# Designing a nanobody against a DUF2442 domain-containing protein

The target is a DUF2442 domain-containing protein from Methylobacterium; the sequence may be one domain of it.

Target sequence: MDEEDYALATARGQARANEPRAVGARYLSVPDTLVVTLSTGMELHVPVARIEGLAQAAAEDLHEIEVSPAGTGLHFPRLDADVYVPGLLAGITGSARWMARLPAAQAPAA

Starting nanobody, numbered sequentially from its first residue: QVQLVESGGGLVQAGGSLRLSCAASGLTLSSYDVGWFRQAPGKEREFVAAIARDGGTYYADSVKGRFTISRDNSKNTQYLQMNSLKPEDTAVYYCAAWSFGPSDSDGFGFYWGQGTQVTVSS

Computed backbone of the complex, before any changes:
């Protein structure tokens, strides 16, 4: 079954075997940031304003986060929203329409 | 196995044109948001252009009016026509296909190509 990774046809991308996975996630209301702890020991910090589905959420709804068993998904039960961790690592935080409206990266340090 | 393969990059003089192609295998491009990102040395990767799965097209402000994204579903290939090229357009260009959104019943997915170099000389 997993001898050849031909599960490529699930129509969903799969994280590569060597790519970082989420082992934890939390929301910081100041500075309004999703923090993902990765299997490498590093942390990914993403302003929630850049993430489709989270950008206009109330802070109280962002604190409950479930990490999928494979570490590729984050679920926000109060929003019924999902975030794909390999997308965050690649800088894709929304649909094509959403991405086109985002300001360039490298916001000034807060 | 999913593959996105870019071609059409190269060296061109300022004011010139190039057409990038991205052929997909192992997935159907029309079922995904598809597009192009670019990365110049020492800079972060930036969005260039995209076609949503519903057919809408979107462009970064820096390329509007000069670049045109298109898709040929019969060839499972997307294209980026780049006109009036400037030295600032010099970068590695990556094609991408992705699925994102809280109500996407297909789940999440993300694929990059390997990249193709575009160099615009003055």
């Amino acid at each position: 079954m997993d001898e050849e990774d031909y599960a490529l046809a699930t129509a969903r991308g799969q994280a590569r075997a060597n790519e970082p996975r989420a082992v934890g996630a939390r929301y910081l209301s100041v500075p309004d940031t999703l923090v993902v702890t990765l299997s490498t020991g590093m942390e990914l910090h993403v302003p929630v304003a850049r993430i489709e589905g989270l950008a206009q959420a109330a802070a109280e709804d962002l604190h409950e986060i479930e990490v999928s068993p494979a570490g590729t998904g984050l679920h926000f039960p109060r929003l019924d929203a999902d975030v794909y961790v390999p997308g965050l690592l690649a800088g894709i935080t929304g649909s094509a329409r959403w991405m086109a409206r985002l300001p360039a990266a490298q916001a000034p340090a807060a | 196995q999913v593959q996105l393969v870019e071609s059409g990059g190269g060296l061109v003089q300022a004011g010139g044109s190039l057409r990038l192609s991205c052929a997909a295998s192992g997935l159907t491009l029309s079922s995904y948001d598809v597009g192009w990102f670019r990365q110049a040395p020492g800079k972060e990767r930036e969005f260039v252009a995209a076609i949503a799965r519903d057919g809408g097209t979107y462009y970064a402000d820096s390329v509007k009016g000069r670049f045109t994204i298109s898709r040929d579903n019969s060839k499972n290939t997307q294209y980026l026509q780049m006109n009036s090229l400037k030295p600032e357009d010099t970068a590695v260009y990556y094609c991408a296909a992705w699925s994102f959104g809280p109500s996407d019943s297909d789940g999440f997915g993300f694929y990059w190509g390997q990249g193709t170099q575009v160099t615009v000389s003055s």

Every structure here, and every change in binding, is a computed prediction and not a measurement.

## The third loop against Tyr84 and Ile92

What happens when Ser99Pro is made in the starting design, the first current lead? The substitution is expected to hurt, so the lead stays as it is. Ser99 lies in CDR3 without a steady contact to the target, and with Pro99 the model finds no placement it can trust. No lost contact explains this. Proline restricts the backbone more than serine does, so a poorer loop shape is one possible reason.

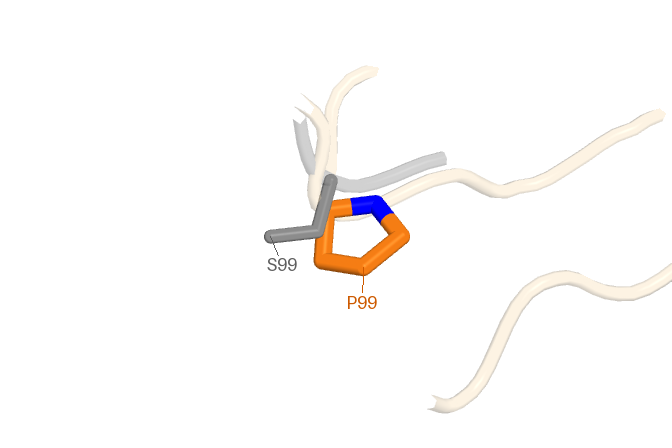
Ser99Pro in close-up, with the old side chain gray and the new one orange; target residues are blue in these views, but none is close enough to be drawn here. Only one of the repeated predictions is pictured each time, with dashes for its possible hydrogen bonds; the text goes by what most predictions agree on, which may be fewer bonds.

Phe110 sits late in CDR3 and packs against the target's Tyr84, Ala90 and Ile92. What does Phe110Leu do? Predicted binding is far stronger, and the candidate becomes the current lead. Leu110 keeps only the packing on Ile92, while the binder's Phe100 gains contact with Tyr84. Leucine is smaller than phenylalanine, so it may leave room for Phe100 to settle there.

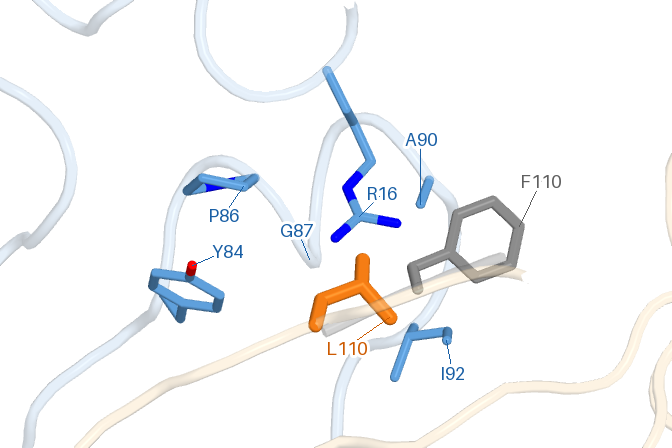
Phe110Leu in close-up, with the target's Tyr84, Ala90 and Ile92 among the residues drawn.

Next come three substitutions at once: Ala52Tyr + Phe100Thr + Phe108Lys. Does the lead gain from them? The candidate scores far below it and is dropped. Ala52, in CDR2, had only a slight contact with Ala96. Phe100 packed on Val83, Tyr84, Thr93 and Gly94 and shared a backbone-to-backbone hydrogen bond with Ser95, while Phe108 packed on Asp82, Val83 and Tyr84. The new version has no reliable modelled pose. Replacing two aromatic side chains with polar or charged ones probably costs hydrophobic packing, though the trio cannot show which change matters most.

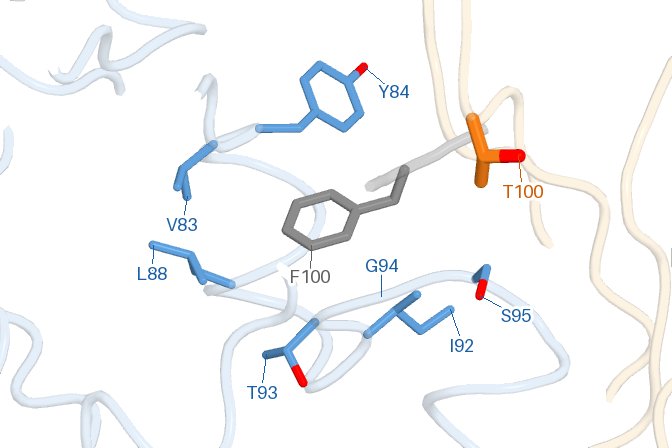
Phe100Thr laid onto the earlier design's pose, with the target's Val83, Tyr84, Thr93 and Gly94 among the residues drawn.

Does Ser99Pro fare differently now that Leu110 is in place? It is still expected to be a weaker binder, and the lead does not change. Ser99 had grazed Tyr84, and Pro99 packs on it properly. The pose shifts, however, and Phe100 trades its contact with Tyr84 for one with Ser95. The gain at position 99 may therefore be offset by its neighbor's loss, again in keeping with a loop that proline constrains.

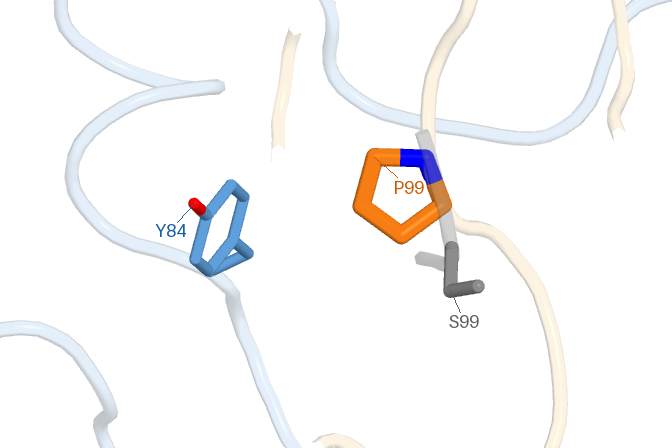
Ser99Pro in the Leu110 background, with the target's Tyr84 drawn.

## The Ala96, Arg97 and Ala100 patch, and the loop beside it

Tyr58, in CDR2, packs on the target's Ala96, Arg97 and Ala100. What if Tyr58Phe removes only its hydroxyl? Predicted binding is weaker, and the lead is kept. Phe58 packs on the same three residues, although the pose shifts, so the contact list does not explain the drop. The lost polar group is a plausible cause, since the starting design's Tyr58 also hydrogen-bonded to Arg97.

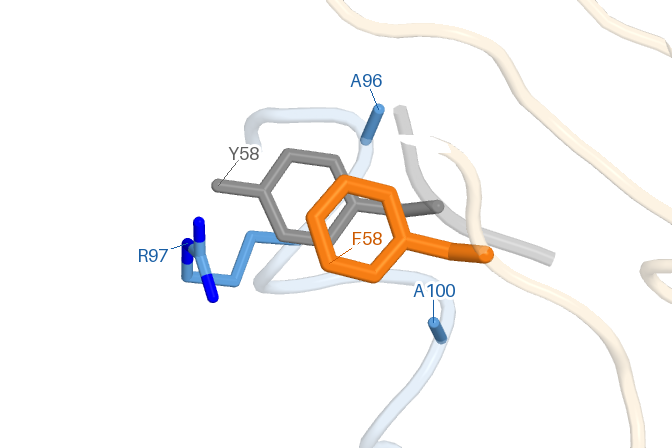
Tyr58Phe in close-up, with the target's Ala96, Arg97 and Ala100 drawn.

Asp33, in CDR1, packs on Ala96, and its side chain hydrogen-bonds to that residue's backbone. Can Asp33Glu do the same job? Predicted binding is essentially unchanged, and the lead carries on without the substitution. Glu33 keeps both interactions and adds packing on Ser95, while the pose shifts and Phe100 loses Tyr84. The two acids share a charge and differ only modestly in length, which may be why the swap is tolerated.

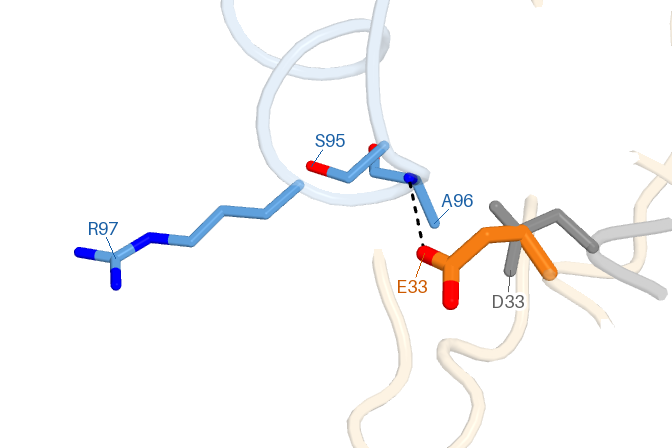
Asp33Glu in close-up, with the target's Ser95, Ala96 and Arg97 drawn.

What of a pair in CDR3, Ser99Pro + Ser105Tyr? The candidate is expected to be a much weaker binder, and it is set aside. Ser99 only grazed Tyr84, and Ser105 had no steady contact with the target. The paired version yields no dependable pose, so there are no new contacts to read. The restricted backbone of proline may contribute, but nothing here separates its effect from that of the larger Tyr105.

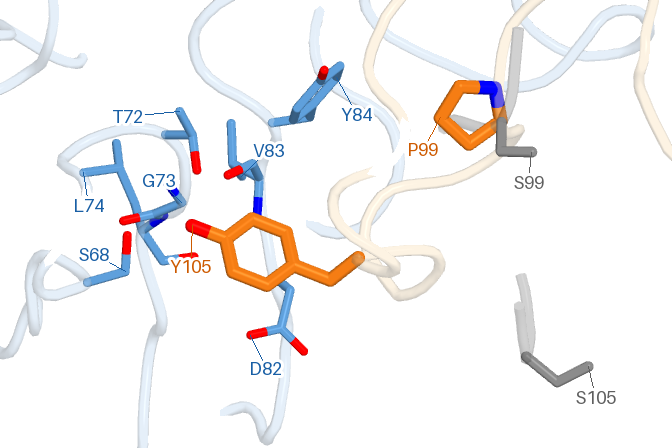
Ser99Pro and Ser105Tyr laid onto the earlier design's pose, with the target's Asp82, Val83 and Tyr84 among the residues drawn.

How does Tyr58Glu + Pro102Gly compare with the lead? The two score about level, and the lead is retained. Glu58 gives up Ala96 but still packs on Arg97 and Ala100, and it forms a salt bridge with Arg97. In CDR3, Pro102 had packed on Glu52 and Gly53, whereas Gly102 only brushes Asp82. Elsewhere, Asp33 gains Ser95, and Phe100 gains the target's Ile51 and Ile92. The attraction between opposite charges may help offset the lost packing, but the two substitutions are not separated.

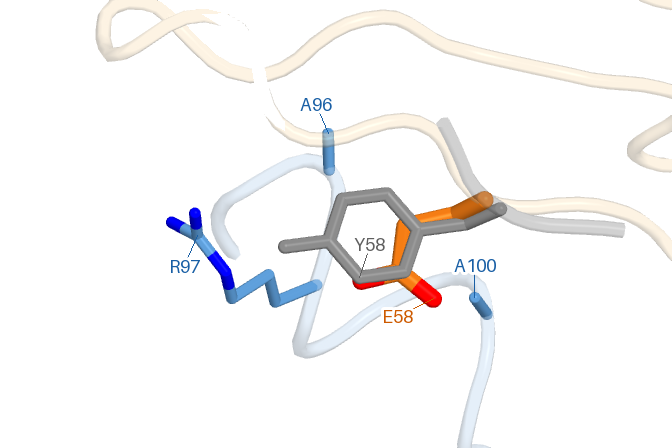
Tyr58Glu in close-up, with the target's Ala96, Arg97 and Ala100 drawn.

What about two CDR2 substitutions, Asp54Tyr + Tyr58Leu? Together they are expected to hurt, and neither is carried forward. Residue 54 has no steady contact before or after. Leu58 still packs on Ala96, Arg97 and Ala100, yet the pose shifts. Gly55 gains a hydrogen bond from its backbone to Arg97, while Ala50 loses its packing on Ala96. Leucine lacks tyrosine's aromatic ring and hydroxyl, which may matter here, though Tyr54 could share the blame.

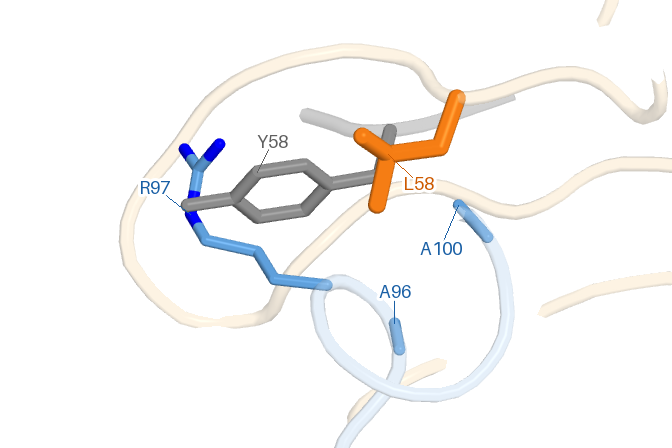
Tyr58Leu in close-up, with the target's Ala96, Arg97 and Ala100 drawn.

Trp98, in CDR3, packs on Ile92, Ser95 and Ala96, and its side chain hydrogen-bonds to the backbone of Gly94. Nearby, Gly109 lightly touches Tyr84. Do both positions accept tyrosine, as Trp98Tyr + Gly109Tyr? Predicted binding is greatly reduced, so the lead remains. No trustworthy pose emerges for the pair. Tyrosine is smaller than tryptophan and may not fill the same space, but the bulk added at 109 is an equally open explanation.

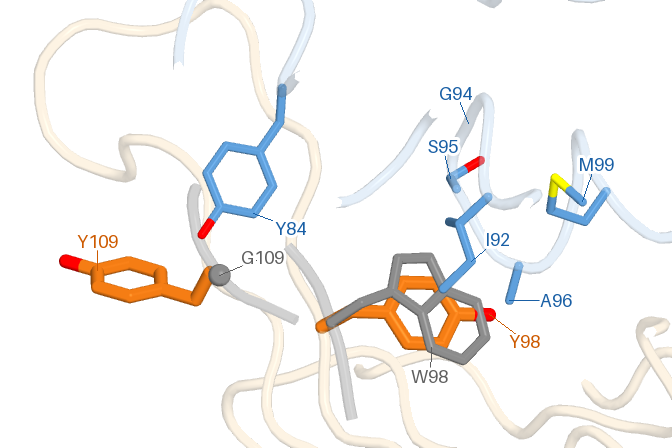
Trp98Tyr and Gly109Tyr in close-up, with the target's Tyr84, Ile92, Gly94 and Ala96 among the residues drawn.

Does an acid at position 58 work by itself, as Tyr58Asp? This candidate scores far below the lead and is not kept. Asp58 packs on Arg97 and Ala100 but no longer on Ala96, and no salt bridge with Arg97 appears. Phe100 does gain Ile92. Aspartate is much smaller than tyrosine and shorter than glutamate, so it may neither fill the patch nor reach the arginine well.

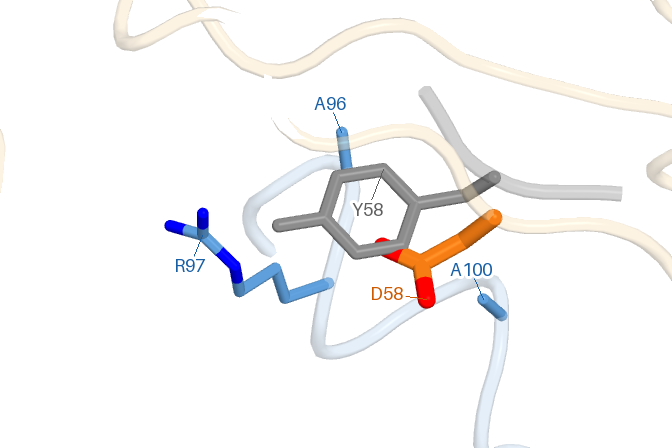
Tyr58Asp in close-up, with the target's Ala96, Arg97 and Ala100 drawn.

## Positions 100, 105 and 110 in CDR3

What if bulk moves from one CDR3 position to another, as in Phe100Ile + Leu110Phe + Tyr111Met? Predicted binding is improved, and all three substitutions enter the current lead. Ile100 packs on Tyr84 and Ile92, giving up Val83, Thr93, Gly94 and the backbone bond with Ser95. Phe110 reaches Tyr84, Pro86, Gly87, Ala90 and Ile92, where Leu110 had touched only Ile92. Met111 lightly meets Leu8 and Ala11. Near the binder's start, Val2 gains Ala7 and Ala11, and Thr28 gains a hydrogen bond to Glu4. A smaller residue at 100 may make space for a larger one at 110, but the trio must share the credit.

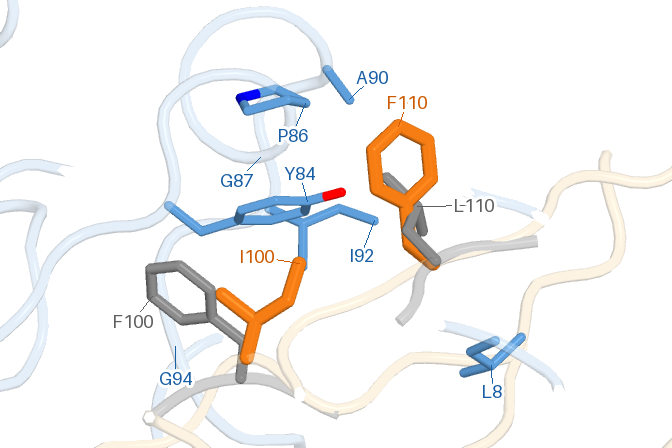
Phe100Ile and Leu110Phe, with the old binder laid onto the new pose and the target's Tyr84, Pro86, Ala90 and Ile92 among the residues drawn.

Can polar side chains serve here, in Gly26Gln + Asp106Ser + Phe110Asn? The candidate is expected to be a far weaker binder, and the lead stands. Gly26 and Asp106 lose slight contacts with Ala7 and Met1. Asn110 loses all of Phe110's packing and gains only a hydrogen bond from its backbone to Arg16. Ile100 also loses Tyr84 and Ile92, and Pro102 loses Glu52. A polar side chain suits a hydrophobic surface poorly, which may explain much of this, though three changes came together.

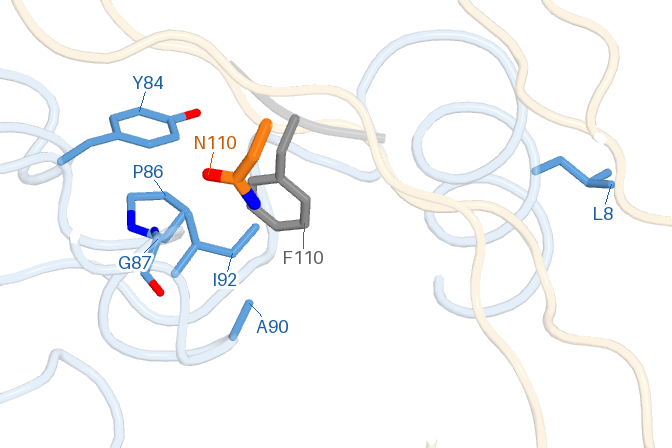
Phe110Asn in close-up, with the target's Tyr84, Pro86, Ala90 and Ile92 among the residues drawn.

Now Ser105Tyr returns without Pro99, and position 110 goes back to leucine: Ser105Tyr + Phe110Leu. Is the pair an advance? It scores above the lead and replaces it. Ser105 packed on Asp82, and Tyr105 covers both Ala81 and Asp82. Leu110 again keeps only Ile92, but Ile100 regains the backbone-to-backbone bond with Ser95, and Phe108 gains Val83. Val2 loses Ala11, and Thr28 loses its bond to Glu4. The larger Tyr105 may add useful contact surface, although its share cannot be split from that of Leu110.

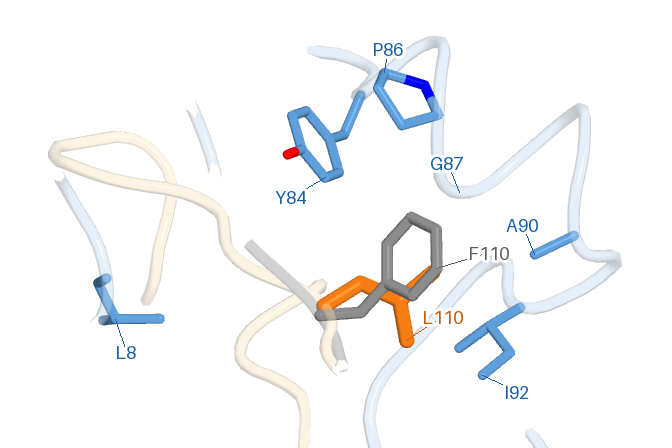
Phe110Leu in close-up, with the target's Tyr84, Pro86, Ala90 and Ile92 among the residues drawn.

## Testing the hydrophobic side chains, and one at the edge

How well do other hydrophobic residues substitute in Gly26Met + Ile100Val + Phe108Leu? Predicted binding is much weaker, and the lead is unchanged. Met26 just reaches Leu8. Val100 packs on Gly94 alone, losing Tyr84, Ile92, Thr93 and the backbone bond with Ser95. Phe108 had packed on Asp82, Val83 and Tyr84, with a hydrogen bond from its backbone to Arg12; Leu108 packs only on Arg12. The pose shifts, Gly107 gains a backbone bond to Arg12, and contacts from Pro102 to Glu52 and from Tyr105 to Ala81 disappear. Smaller side chains at 100 and 108 may fill the surface less well, but the trio does not say which matters more.

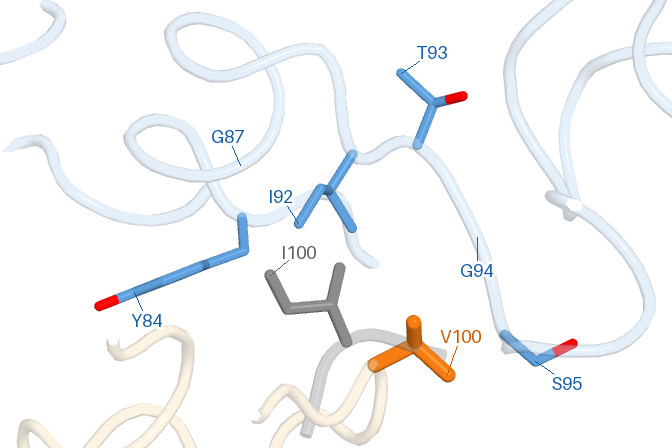
Ile100Val in close-up, with the target's Tyr84, Ile92, Thr93 and Ser95 among the residues drawn.

Leu27, in CDR1, has no steady contact with the target. Does Leu27Arg, which adds a positive charge, make a difference? Predicted binding is about the same, and the lead keeps its leucine. Arg27 makes no steady contact either, which fits the flat result.

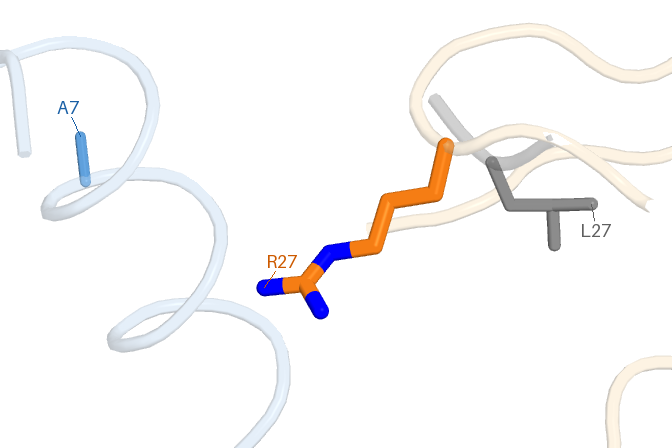
Leu27Arg in close-up, with the target's Ala7 drawn.

What does Phe108Leu do alone? It is expected to hurt badly, and it is rejected. Leu108 keeps the hydrogen bond from its backbone to Arg12 and the packing on Tyr84, but loses Asp82 and Val83. Ile100 also loses Thr93, and Tyr105 loses Ala81. The smaller, non-aromatic side chain probably covers too little of this strand.

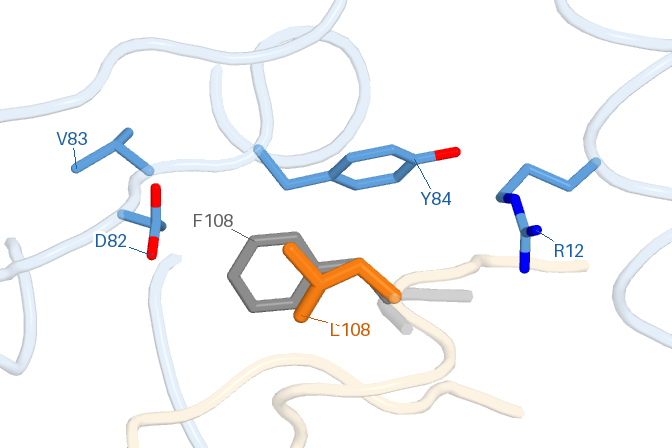
Phe108Leu in close-up, with the target's Arg12, Asp82, Val83 and Tyr84 drawn.

And Trp98Thr, also alone? The candidate is predicted to bind far more weakly, leaving the lead in place. Trp98 had packed on Ile92 and Ala96 and hydrogen-bonded through its side chain to the backbone of Gly94. With Thr98, no pose can be relied on. Threonine is far smaller and has no aromatic ring, so it probably cannot replace that packing.

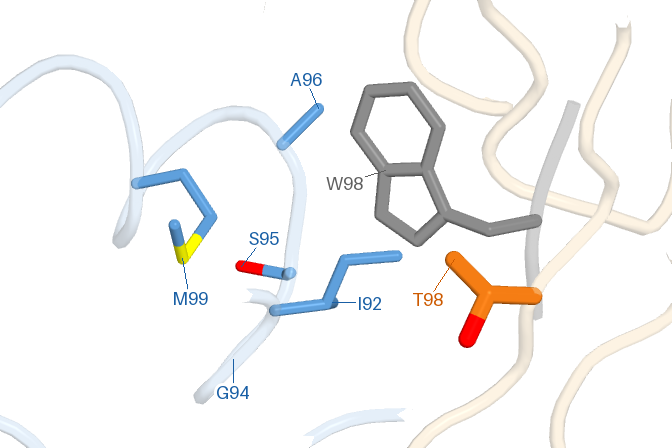
Trp98Thr in close-up, with the target's Ile92, Gly94 and Ala96 among the residues drawn.

Could Leu110Val, a small trim, be harmless? Predicted binding is far weaker, and Leu110 stays. Val110 still packs on Ile92, but the pose shifts and Ile100 loses Tyr84, Ile92 and Thr93. Valine is slightly smaller than leucine, and that difference may be enough to disturb the neighboring contacts.

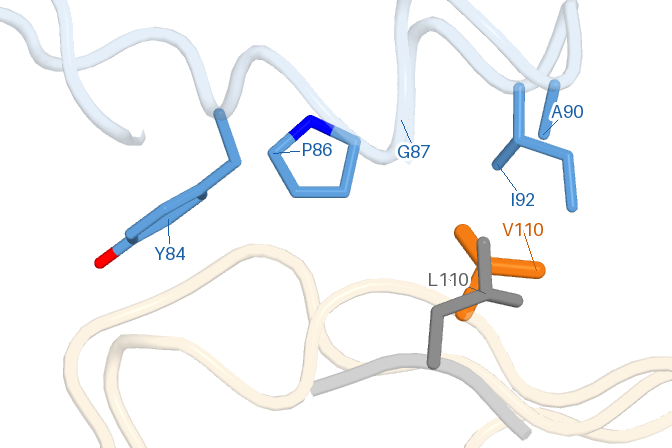
Leu110Val in close-up, with the target's Tyr84, Ala90 and Ile92 among the residues drawn.

## The best design and what this target favors

The best design overall is the candidate that brought in Ser105Tyr + Phe110Leu. It differs from the start by Phe100Ile, Ser105Tyr, Phe110Leu and Tyr111Met, and its predicted binding is far stronger.

Final binder sequence: QVQLVESGGGLVQAGGSLRLSCAASGLTLSSYDVGWFRQAPGKEREFVAAIARDGGTYYADSVKGRFTISRDNSKNTQYLQMNSLKPEDTAVYYCAAWSIGPSDYDGFGLMWGQGTQVTVSS

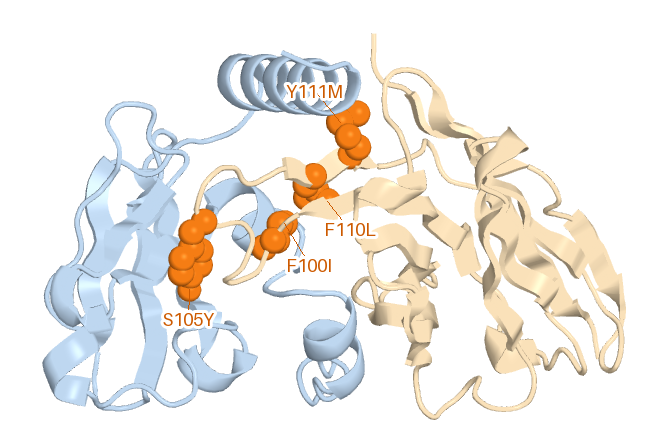
The whole final complex, with the target pale blue, the binder pale orange, and the side chains that differ from the start shown as orange spheres.

The predictions favor a binder that covers a largely hydrophobic surface around Tyr84, Ile92, Ala96 and Ala100. At position 98 they favor tryptophan: threonine alone looks very costly, as does tyrosine when paired with a change at 109. At 108 they favor phenylalanine, since leucine alone is much worse. Position 110 wants a hydrophobic side chain, with leucine the best supported; phenylalanine also appears in one improved trio, while valine looks poor.

Position 100 suits isoleucine in the final setting, though its benefit was never isolated. The same doubt applies to Tyr105, which helps alongside Leu110 but fails alongside Pro99. Position 58 favors tyrosine. Phenylalanine falls short and aspartate far short, while glutamate holds level only in a pair. At 33, either acid seems to serve.

The predictions advise against proline at 99, and against polar replacements at the hydrophobic CDR3 positions, with the caution that several of those were tried only in groups. Position 27 appears tolerant, and offers little to gain from the one change tried.